The target was a carrier domain-containing protein from Actinomycetes, and the sequence used may be a single domain of it. Its binding site spanned short helices and neighbouring loops, where exposed hydrophobic side chains lay among acidic ones.

Target sequence: MMSAQSPEAIIQAHWCDVLGVEEALPEDGFFELGGHSLLAIELLERIESELGIEIPADVLFVEGTLSAVLNAAGKAMAQ

The starting binder was a 122-residue nanobody (VHH): QVQLQESGGGLVQAGGSLRLSCAASGRIDDDAAMGWFRQAPGKEREFVAAVFLALDKTYNADSVKGRFTISRDNAKNTVSLQMNSLKPEDTAVYYCAAMLPTGNRDGPSWYWGQGTQVTVSS

Computed backbone of the complex, before any changes:
Amino acid sequence: MMSAQSPEAIIQAHWCDVLGVEEALPEDGFFELGGHSLLAIELLERIESELGIEIPADVLFVEGTLSAVLNAAGKAMAQ
Amino acid sequence: QVQLQESGGGLVQAGGSLRLSCAASGRIDDDAAMGWFRQAPGKEREFVAAVFLALDKTYNADSVKGRFTISRDNAKNTVSLQMNSLKPEDTAVYYCAAMLPTGNRDGPSWYWGQGTQVTVSS
């Protein structure tokens, strides 16, 4: 059976995998959890490749939270 | 500690070009990001462009895509912003910024330059 993951679940999985954490909370900060330049590039590329969307990098660079990424992805998918 | 110094601002006619430079006087590792923000009178500071230093991956705000190009000179620890097809609405003080991750829950350290004025006349 193929697991049908929501876009949110897909993003959360990539977030956790890239950062090496077991769970992701909405207020978690990418750079507070040990993120840096290379991991930021990897996260964005994984999300964009799997979901076929573009996430503005200022979402991660300036706001930096999981909830900001999820909101940006939701907006991009509604296009 | 990192200190940032912008240069290259000035007055230019609409449709013209300017190149801003930002020199860092401290160590900036590849785990950091550098970029440009701007602030017009009476408005909030807004993102313009950034480069993530690990792979020199660049990102631009939608308002400047196709017109502005950020680049890094690794030999001089310098980032530049080439601004083409300038419009009056690009008039602002442009600030260089560096975001250095700390690897802890306090978040990254941010460093800011003093700013350089760009004025685009119609």
């Amino acid at each position: 059976m193929m697991s049908a993951q929501s876009p949110e679940a897909i993003i959360q999985a990539h977030w956790c995998d890239v950062l090496g954490v077991e769970e992701a909370l909405p207020e978690d900060g990418f750079f507070e959890l040990g993120g840096h330049s290379l991991l930021a590039i990897e996260l964005l590329e994984r999300i964009e490749s799997e979901l076929g969307i573009e996430i503005p990098a200022d979402v991660l660079f300036v706001e930096g939270t999981l909830s900001a990424v999820l909101n940006a992805a939701g907006k991009a998918m509604a296009q | 500690q990192v200190q940032l110094q912008e240069s290259g601002g000035g007055l230019v006619q609409a449709g013209g070009s300017l190149r801003l430079s930002c020199a860092a006087s401290g160590r900036i590792d590849d785990d950091a990001a550098m970029g440009w923000f701007r602030q017009a009178p009476g408005k909030e500071r807004e993102f313009v462009a950034a480069v993530f230093l690990a792979l020199d991956k660049t990102y631009n705000a939608d308002s400047v895509k196709g017109r502005f190009t950020i680049s890094r000179d690794n030999a001089k620890n310098t980032v530049s912003l080439q601004m083409n097809s300038l419009k009056p609405e690009d008039t602002a003080v442009y600030y260089c910024a560096a975001m250095l991750p700390t690897g802890n829950r306090d978040g990254p350290s941010w460093y800011w330059g003093q700013g350089t004025q760009v004025t685009v006349s119609s």

Residues were numbered sequentially along each chain, not by an antibody scheme. All structures and effects came from computation, and none was measured in an experiment.

In the starting model, the binder's CDR1 met target His36 and Ser37, its CDR2 lay along the helix carrying Leu38 and Ile41, and its CDR3 reached target Phe31. All three loops and the framework gathered around target Phe61. Each mutant was made from, and compared with, the best design so far, called the parent.

Changing methionine 99 to arginine and asparagine 104 to aspartate gave a mutant predicted to outperform the parent as a binder. In CDR3, Arg99 kept the methionine's packing against target Phe31 and Phe61, and added a salt bridge to Glu32 and a hydrogen bond to the Phe61 backbone. A long hydrocarbon stem with a positive tip plausibly suited this aromatic patch and its acidic rim. Binder residue 104 only grazed the target before and after, though its share of the effect was not isolated. Both substitutions were carried forward.

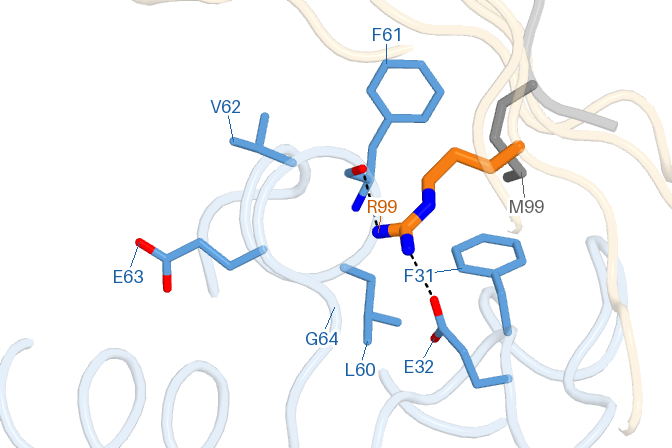
Methionine 99 to arginine near target Phe31, Glu32 and Phe61, with the old side chain gray, the new one orange and target residues blue. Throughout, dashed lines are the polar contacts of just the one model drawn; the text counts only contacts that most of the models share.

Alanine 50 to leucine with tyrosine 59 to tryptophan was expected to lower affinity sharply. In the parent, these CDR2 residues rested against target Phe61 and Ala57, respectively. Both grew larger, but the mutant could not be placed reliably on the target, leaving no contacts to explain the loss. The parent was kept.

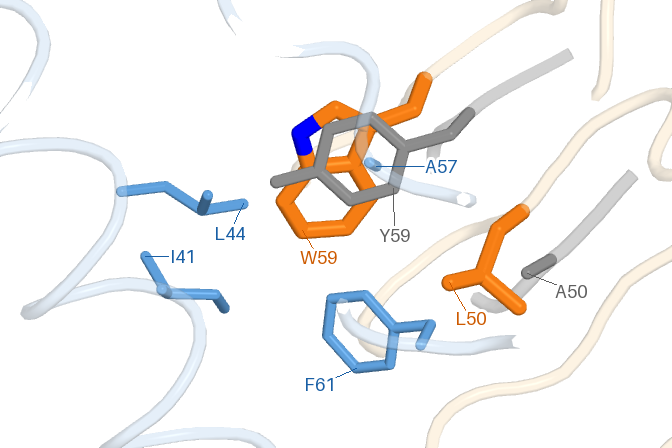
Alanine 50 to leucine and tyrosine 59 to tryptophan, with target Ile41, Leu44, Ala57 and Phe61.

Aspartate 30 to glutamate and leucine 55 to isoleucine rendered the modelled binder less potent. CDR1 residue 30 only brushed target Ser37 in either form. In CDR2, Leu55 had spanned target Leu38 and Ile41, whereas isoleucine, which branches nearer the backbone, reached only Ile41. Binder Pro101 also left target His36. The thinner packing may account for the decline, and neither substitution was retained.

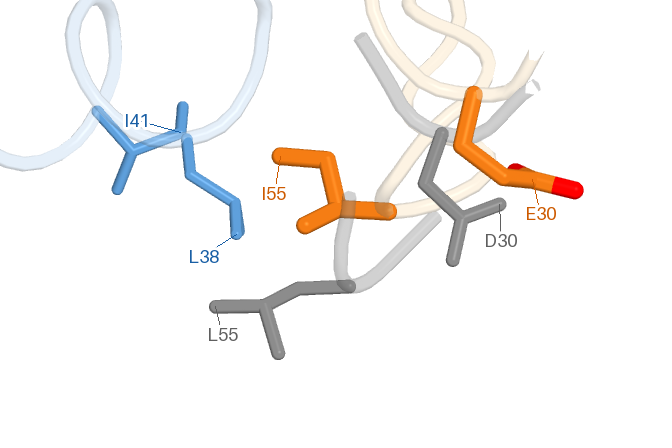
Leucine 55 to isoleucine and aspartate 30 to glutamate, with target Leu38 and Ile41.

What tyrosine 59 to tryptophan and tryptophan 110 to histidine did to predicted binding was improve it. Binder Trp59 lay against target Ala57, as the tyrosine had. In CDR3, residue 110 traded packing on target Phe61 and Val62 for a hydrogen bond to the Phe61 backbone. Binder Arg99 gained bonds to the backbone of target Leu60 and Glu63, while binder Ser109 lost one to target Glu32. The smaller, polar ring may have helped CDR3 settle against the backbone, although Trp59 could also have contributed. This mutant became the parent.

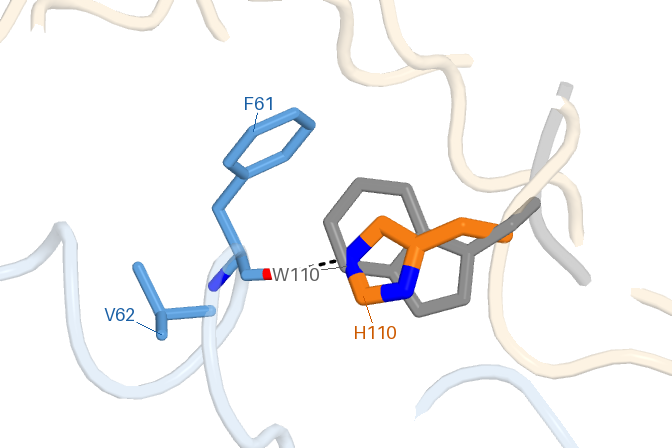
Tryptophan 110 to histidine beside target Phe61 and Val62.

With glycine 35 changed to glutamate and aspartate 104 to proline, the parent was predicted to remain much the better binder. Binder Gly35 had sat just within reach of target Phe61, and binder Asp104 had shared a backbone hydrogen bond with target Glu32. No dependable complex emerged. A charge beside the aromatic ring, or proline's rigid backbone and missing amide hydrogen, could have been responsible.

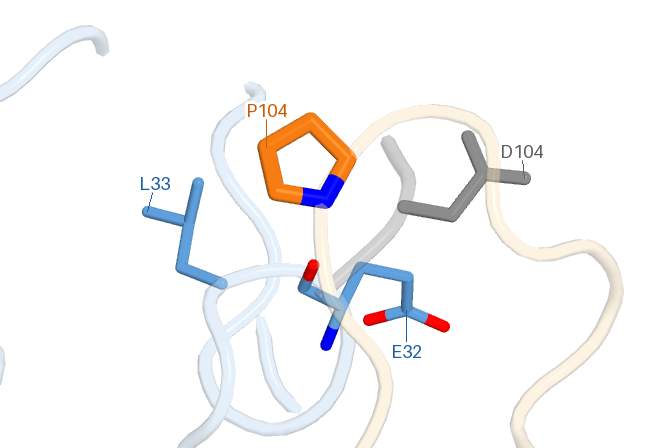
Aspartate 104 to proline beside target Glu32 and Leu33.

Aspartate 31 to threonine with arginine 105 to glutamate was expected to lower affinity. Thr31 in CDR1 preserved the contacts with target His36 and Ser37. The charge reversal in CDR3, however, removed a salt bridge to target Asp28, and binder Arg99, Asp104 and His110 each lost a hydrogen bond, though Ser109 regained one. Placing an acid near an acidic loop seemed the likelier cause. The parent stood.

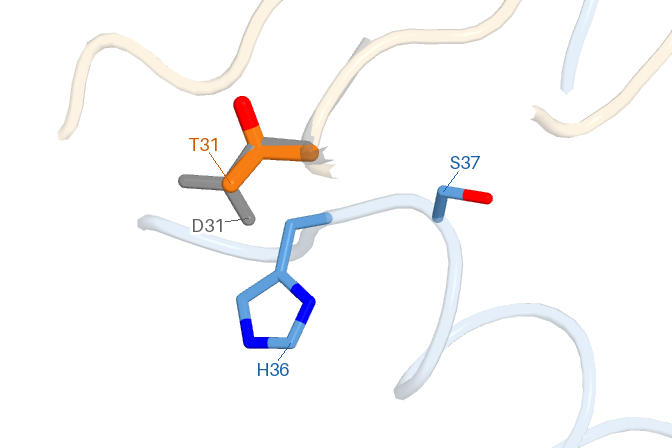
Aspartate 31 to threonine beside target His36 and Ser37.

Proline 101 to asparagine and glycine 103 to aspartate made the binder far less potent in the prediction. Binder Pro101 had rested on target Gly34 and His36; asparagine kept Gly34 and bonded to the backbone there and at Gly35. Yet binder residues 102 to 104 all lost their backbone bonds to target Phe31 and Glu32. Proline's stiffness and glycine's freedom may have shaped CDR3 for that pairing. New packing elsewhere did not compensate, and the mutant was dropped.

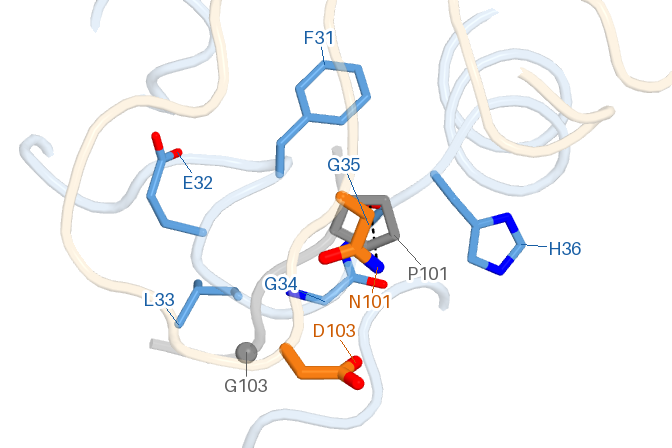
Proline 101 to asparagine and glycine 103 to aspartate along the target loop from Phe31 to His36.

The computed effect of lysine 57 to histidine with arginine 99 to serine was a large reduction in binding. CDR2 residue 57 still touched target Ile41. Binder Ser99 still met target Phe31 and Phe61 but, short and uncharged, gave up the Glu32 salt bridge and the bonds to the backbone of Leu60, Phe61 and Glu63. Those polar losses probably mattered most. The parent was unchanged.

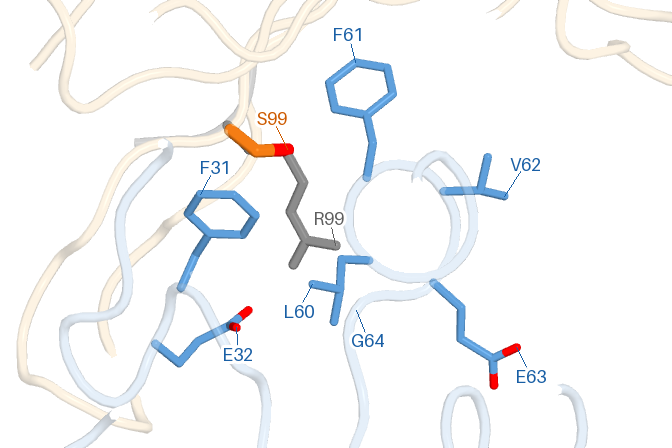
Arginine 99 to serine among target Phe31, Glu32, Leu60, Phe61 and Glu63.

Changing glycine 35 to tyrosine and leucine 100 to phenylalanine left the parent far ahead in predicted binding. Binder Tyr35 packed against target Phe61, but framework Phe37 lost that ring, and binder Leu53 and Ala54 lost their hydrogen bonds to target Ser37. CDR3 residue 100 remained marginal, near target Phe31. Bulk at position 35 appeared to win one contact by displacing others.

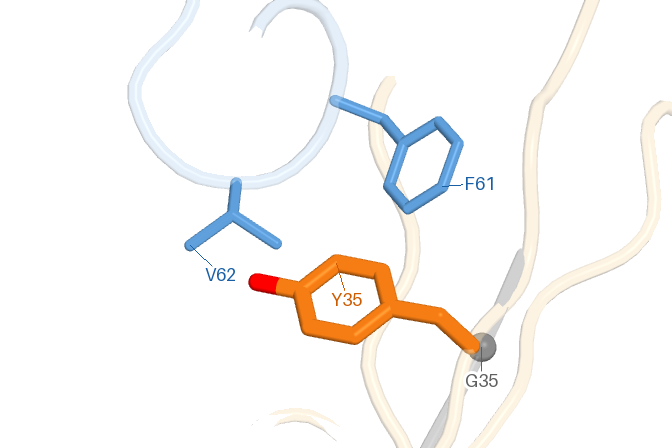
Glycine 35 to tyrosine beside target Phe61 and Val62.

Methionine 34 to valine with phenylalanine 52 to valine was expected to weaken affinity greatly. CDR1 residue 34 hardly met the target either way. Phe52 in CDR2 had bridged target Ser37, Ala40, Ile41, Leu60 and Phe61, while valine reached only Ser37 and Ile41. Hydrogen bonding to target Ser37 also shifted from CDR2 to CDR1, suggesting that the large ring had both filled space and positioned its loop. Neither substitution was kept.

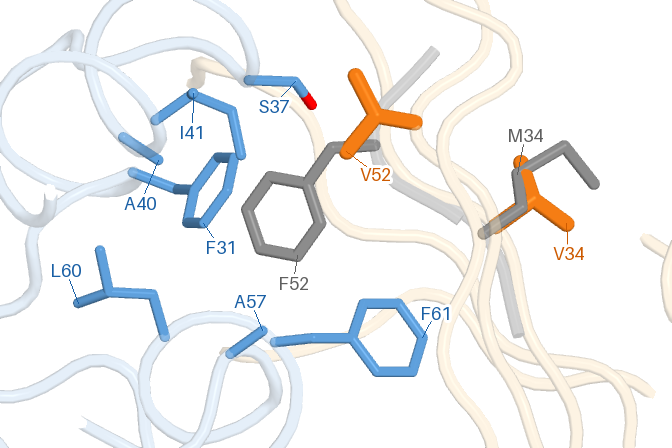
Phenylalanine 52 to valine and methionine 34 to valine, with target Ser37, Ala40, Ile41, Leu60 and Phe61.

Aspartate 31 to glutamate and histidine 110 to tyrosine rendered the modelled binder much less potent. Binder Glu31 held the same contacts with target His36 and Ser37. Binder Tyr110 kept the bond to the target's Phe61 backbone, added one to Val62 and packed against Phe61. The contacts did not explain this result, and the parent stayed.

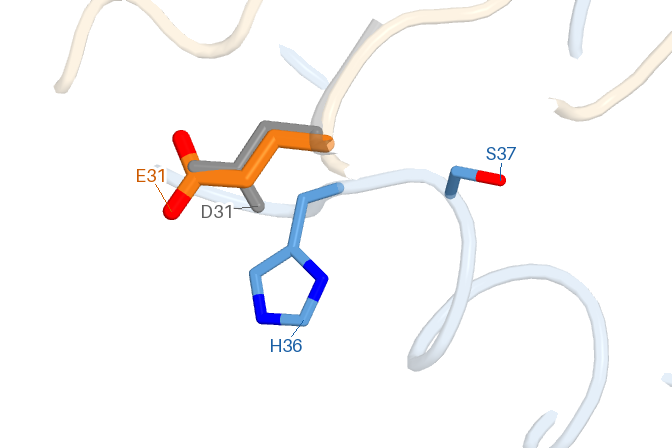
Aspartate 31 to glutamate beside target His36 and Ser37.

What leucine 53 to arginine and arginine 99 to isoleucine did to predicted binding was reduce it severely. Binder Leu53 had bonded to target Ser37 through its backbone, and binder Arg99 had engaged target Glu32 and the backbone around Phe61. The mutant's position on the target was too uncertain to interpret, although an isoleucine side chain could not have supplied the arginine's polar bonds. It was set aside.

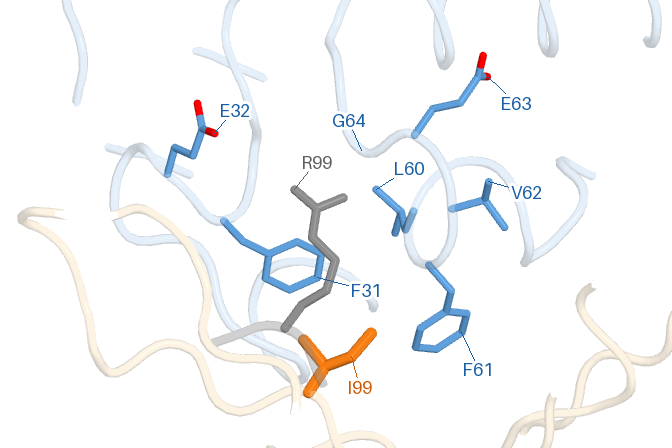
Arginine 99 to isoleucine among target Phe31, Glu32 and Phe61.

After leucine 53 was changed to serine and arginine 99 to lysine, the parent was still predicted to bind better. Binder Ser53 lost the backbone bond to target Ser37. Binder Lys99 preserved the aromatic packing and the salt bridge to target Glu32, but none of the bonds to the target backbone. Charge alone therefore seemed an incomplete replacement for arginine's branched group of hydrogen bond donors, though the serine may have shared the blame.

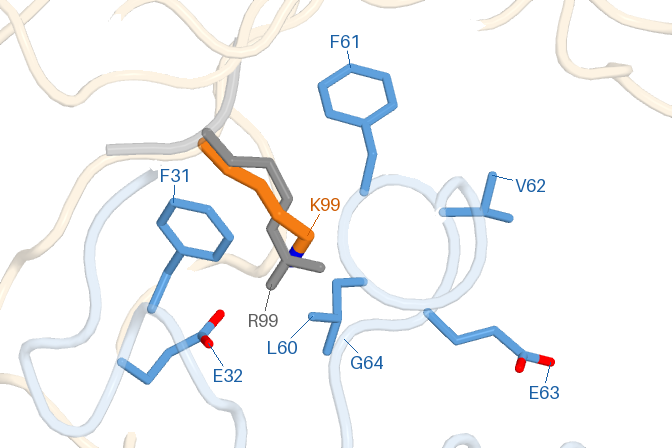
Arginine 99 to lysine among target Phe31, Glu32, Leu60, Phe61 and Glu63.

Leucine 55 to proline with aspartate 104 to leucine was expected to lower affinity. Binder Leu104 kept the backbone bond to target Glu32, which did not involve the side chain. Binder Pro55 held target Ile41 but lost Leu38, and its neighbours Leu53 and Ala54 each lost a contact with target Ser37. Proline probably covered less of the helix and altered the CDR2 turn. The parent was retained.

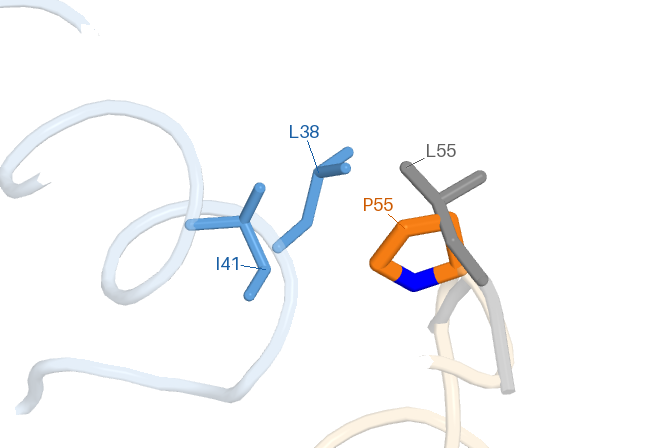
Leucine 55 to proline beside target Leu38 and Ile41.

Alanine 50 to leucine and lysine 57 to tryptophan made the binder more potent in the prediction. Where alanine had touched only target Phe61, leucine also reached Ala57 and Asp58. Where lysine had touched only target Ile41, tryptophan also covered Leu44 and Ala57. Binder Trp59 gained target Glu54, and binder Ala97 gained target Phe61. The larger hydrophobic side chains plausibly filled out the contact across both helices. Leu50 had earlier fared badly when introduced with Trp59, so its effect seemed to depend on the surrounding sequence. Both substitutions entered the parent.

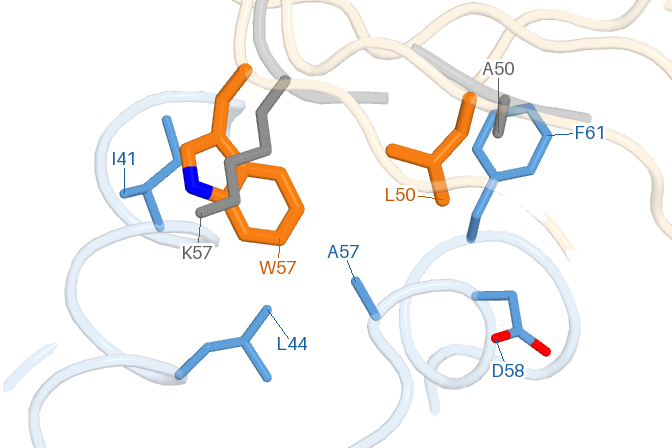
Alanine 50 to leucine and lysine 57 to tryptophan, with target Ile41, Leu44, Ala57, Asp58 and Phe61.

The computed effect of leucine 53 to asparagine with arginine 99 to histidine was reduced binding. Binder Asn53 kept the backbone bond to target Ser37. Binder His99 stayed against target Phe31 and Phe61 but made neither the salt bridge nor the backbone bonds, and binder Pro101, Gly103 and His110 also lost contacts. Histidine, shorter and mostly neutral, apparently anchored CDR3 less well. The mutant was not taken forward.

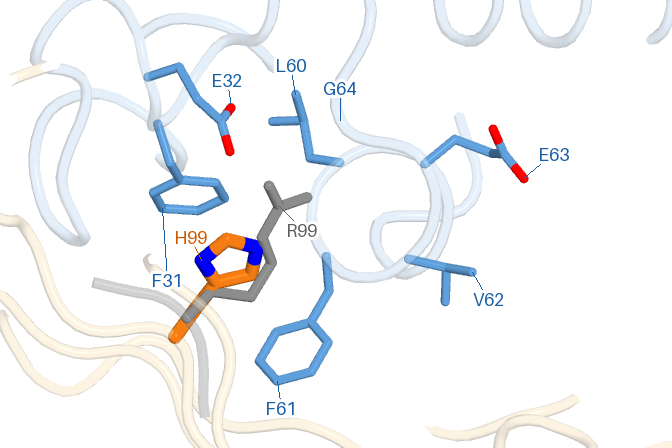
Arginine 99 to histidine among target Phe31, Glu32, Phe61 and Glu63.

With aspartate 31 changed to arginine and glycine 35 to tyrosine, the parent remained by far the better predicted binder. Binder Asp31 had contacted target His36 and Ser37, with binder Gly35 bordering target Phe61. The mutant yielded no trustworthy arrangement. Crowding at position 35 would fit the earlier tyrosine result, but the charge reversal could not be excluded.

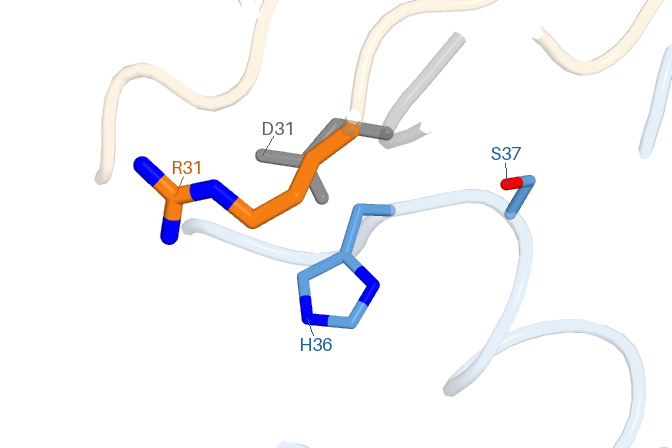
Aspartate 31 to arginine beside target His36 and Ser37.

Glycine 35 to valine with leucine 100 to isoleucine was expected to cut affinity steeply. The original residues had only skimmed target Phe61 and Phe31, respectively, yet the mutant found no convincing fit. Even valine may have been too large for position 35, although the new branching in CDR3 was not tested separately. The parent was kept.

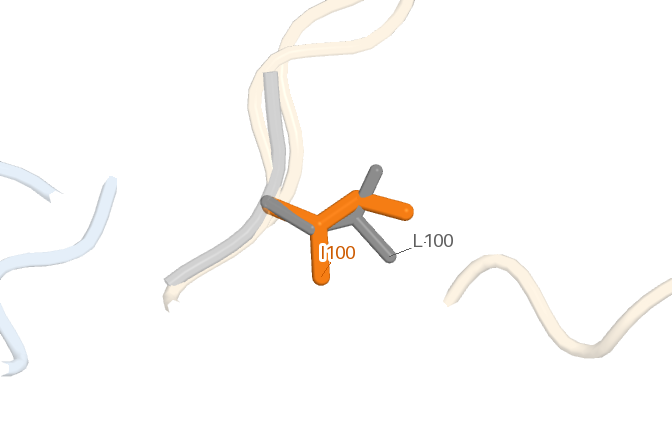
Leucine 100 to isoleucine, with no target residue near enough to be drawn.

Leucine 50 to isoleucine and leucine 55 to phenylalanine rendered the modelled binder less potent. Binder Ile50 retained target Ala57 and Phe61 but lost Asp58, while binder Phe55 covered target Leu38 and Ile41 as leucine had. Binder Gly103 also lost its backbone bond to target Glu32. Both positions stayed hydrophobic, so shape was the likely difference. Neither substitution was adopted.

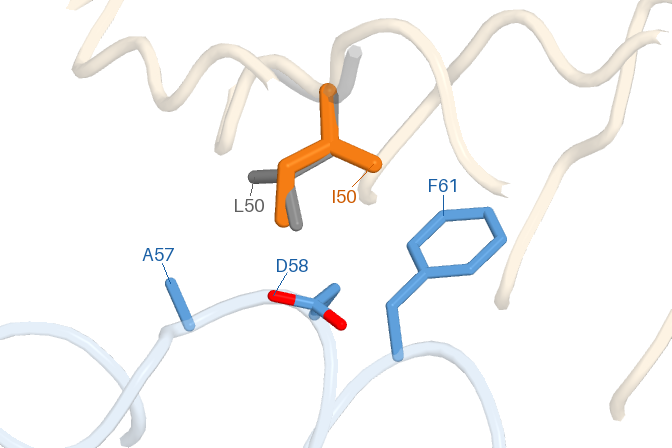
Leucine 50 to isoleucine beside target Ala57, Asp58 and Phe61.

The best design overall carried six substitutions: alanine 50 to leucine, lysine 57 to tryptophan, tyrosine 59 to tryptophan, methionine 99 to arginine, asparagine 104 to aspartate and tryptophan 110 to histidine. It was predicted to bind far better than the starting nanobody, and its interface was modelled with confidence.

Final sequence: QVQLQESGGGLVQAGGSLRLSCAASGRIDDDAAMGWFRQAPGKEREFVALVFLALDWTWNADSVKGRFTISRDNAKNTVSLQMNSLKPEDTAVYYCAARLPTGDRDGPSHYWGQGTQVTVSS

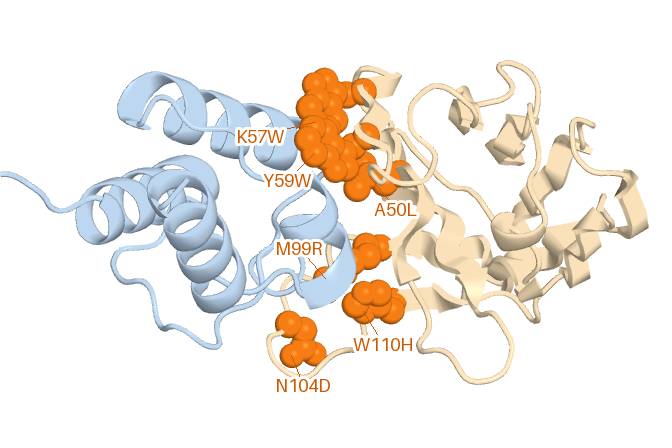
The whole final complex, with the target pale blue, the binder pale orange and the side chains that differ from the start as orange spheres.

The predictions favored a binder that enclosed target Phe61 in hydrophobic side chains, including binder Ala33, Phe37, Phe47, Leu50 and Ala97. Along the target's helices they favored a broad nonpolar CDR2, with an aromatic ring at 52, leucine at 55 and tryptophans at 57 and 59, while the binder backbone bonded to target Ser37. At the acidic rim they favored a polar CDR3. Binder Arg99 combined aromatic packing, a salt bridge to target Glu32 and backbone hydrogen bonds; binder Arg105 paired with target Asp28; and binder His110 bonded to the backbone of target Phe61 and Val62. Binder Pro101 and Gly103 appeared to support backbone pairing with target Phe31 and Glu32.

The predictions disfavored every mutant that replaced binder Gly35 or Arg99, as well as those that shrank Phe52, exchanged Leu55 or Asp31, reversed the charge at 105, put tyrosine at 110 or disturbed the CDR3 backbone pairing. Because substitutions always came in pairs, these single-position preferences remained inferences, best supported at binder positions 35 and 99, where several different replacements pointed the same way.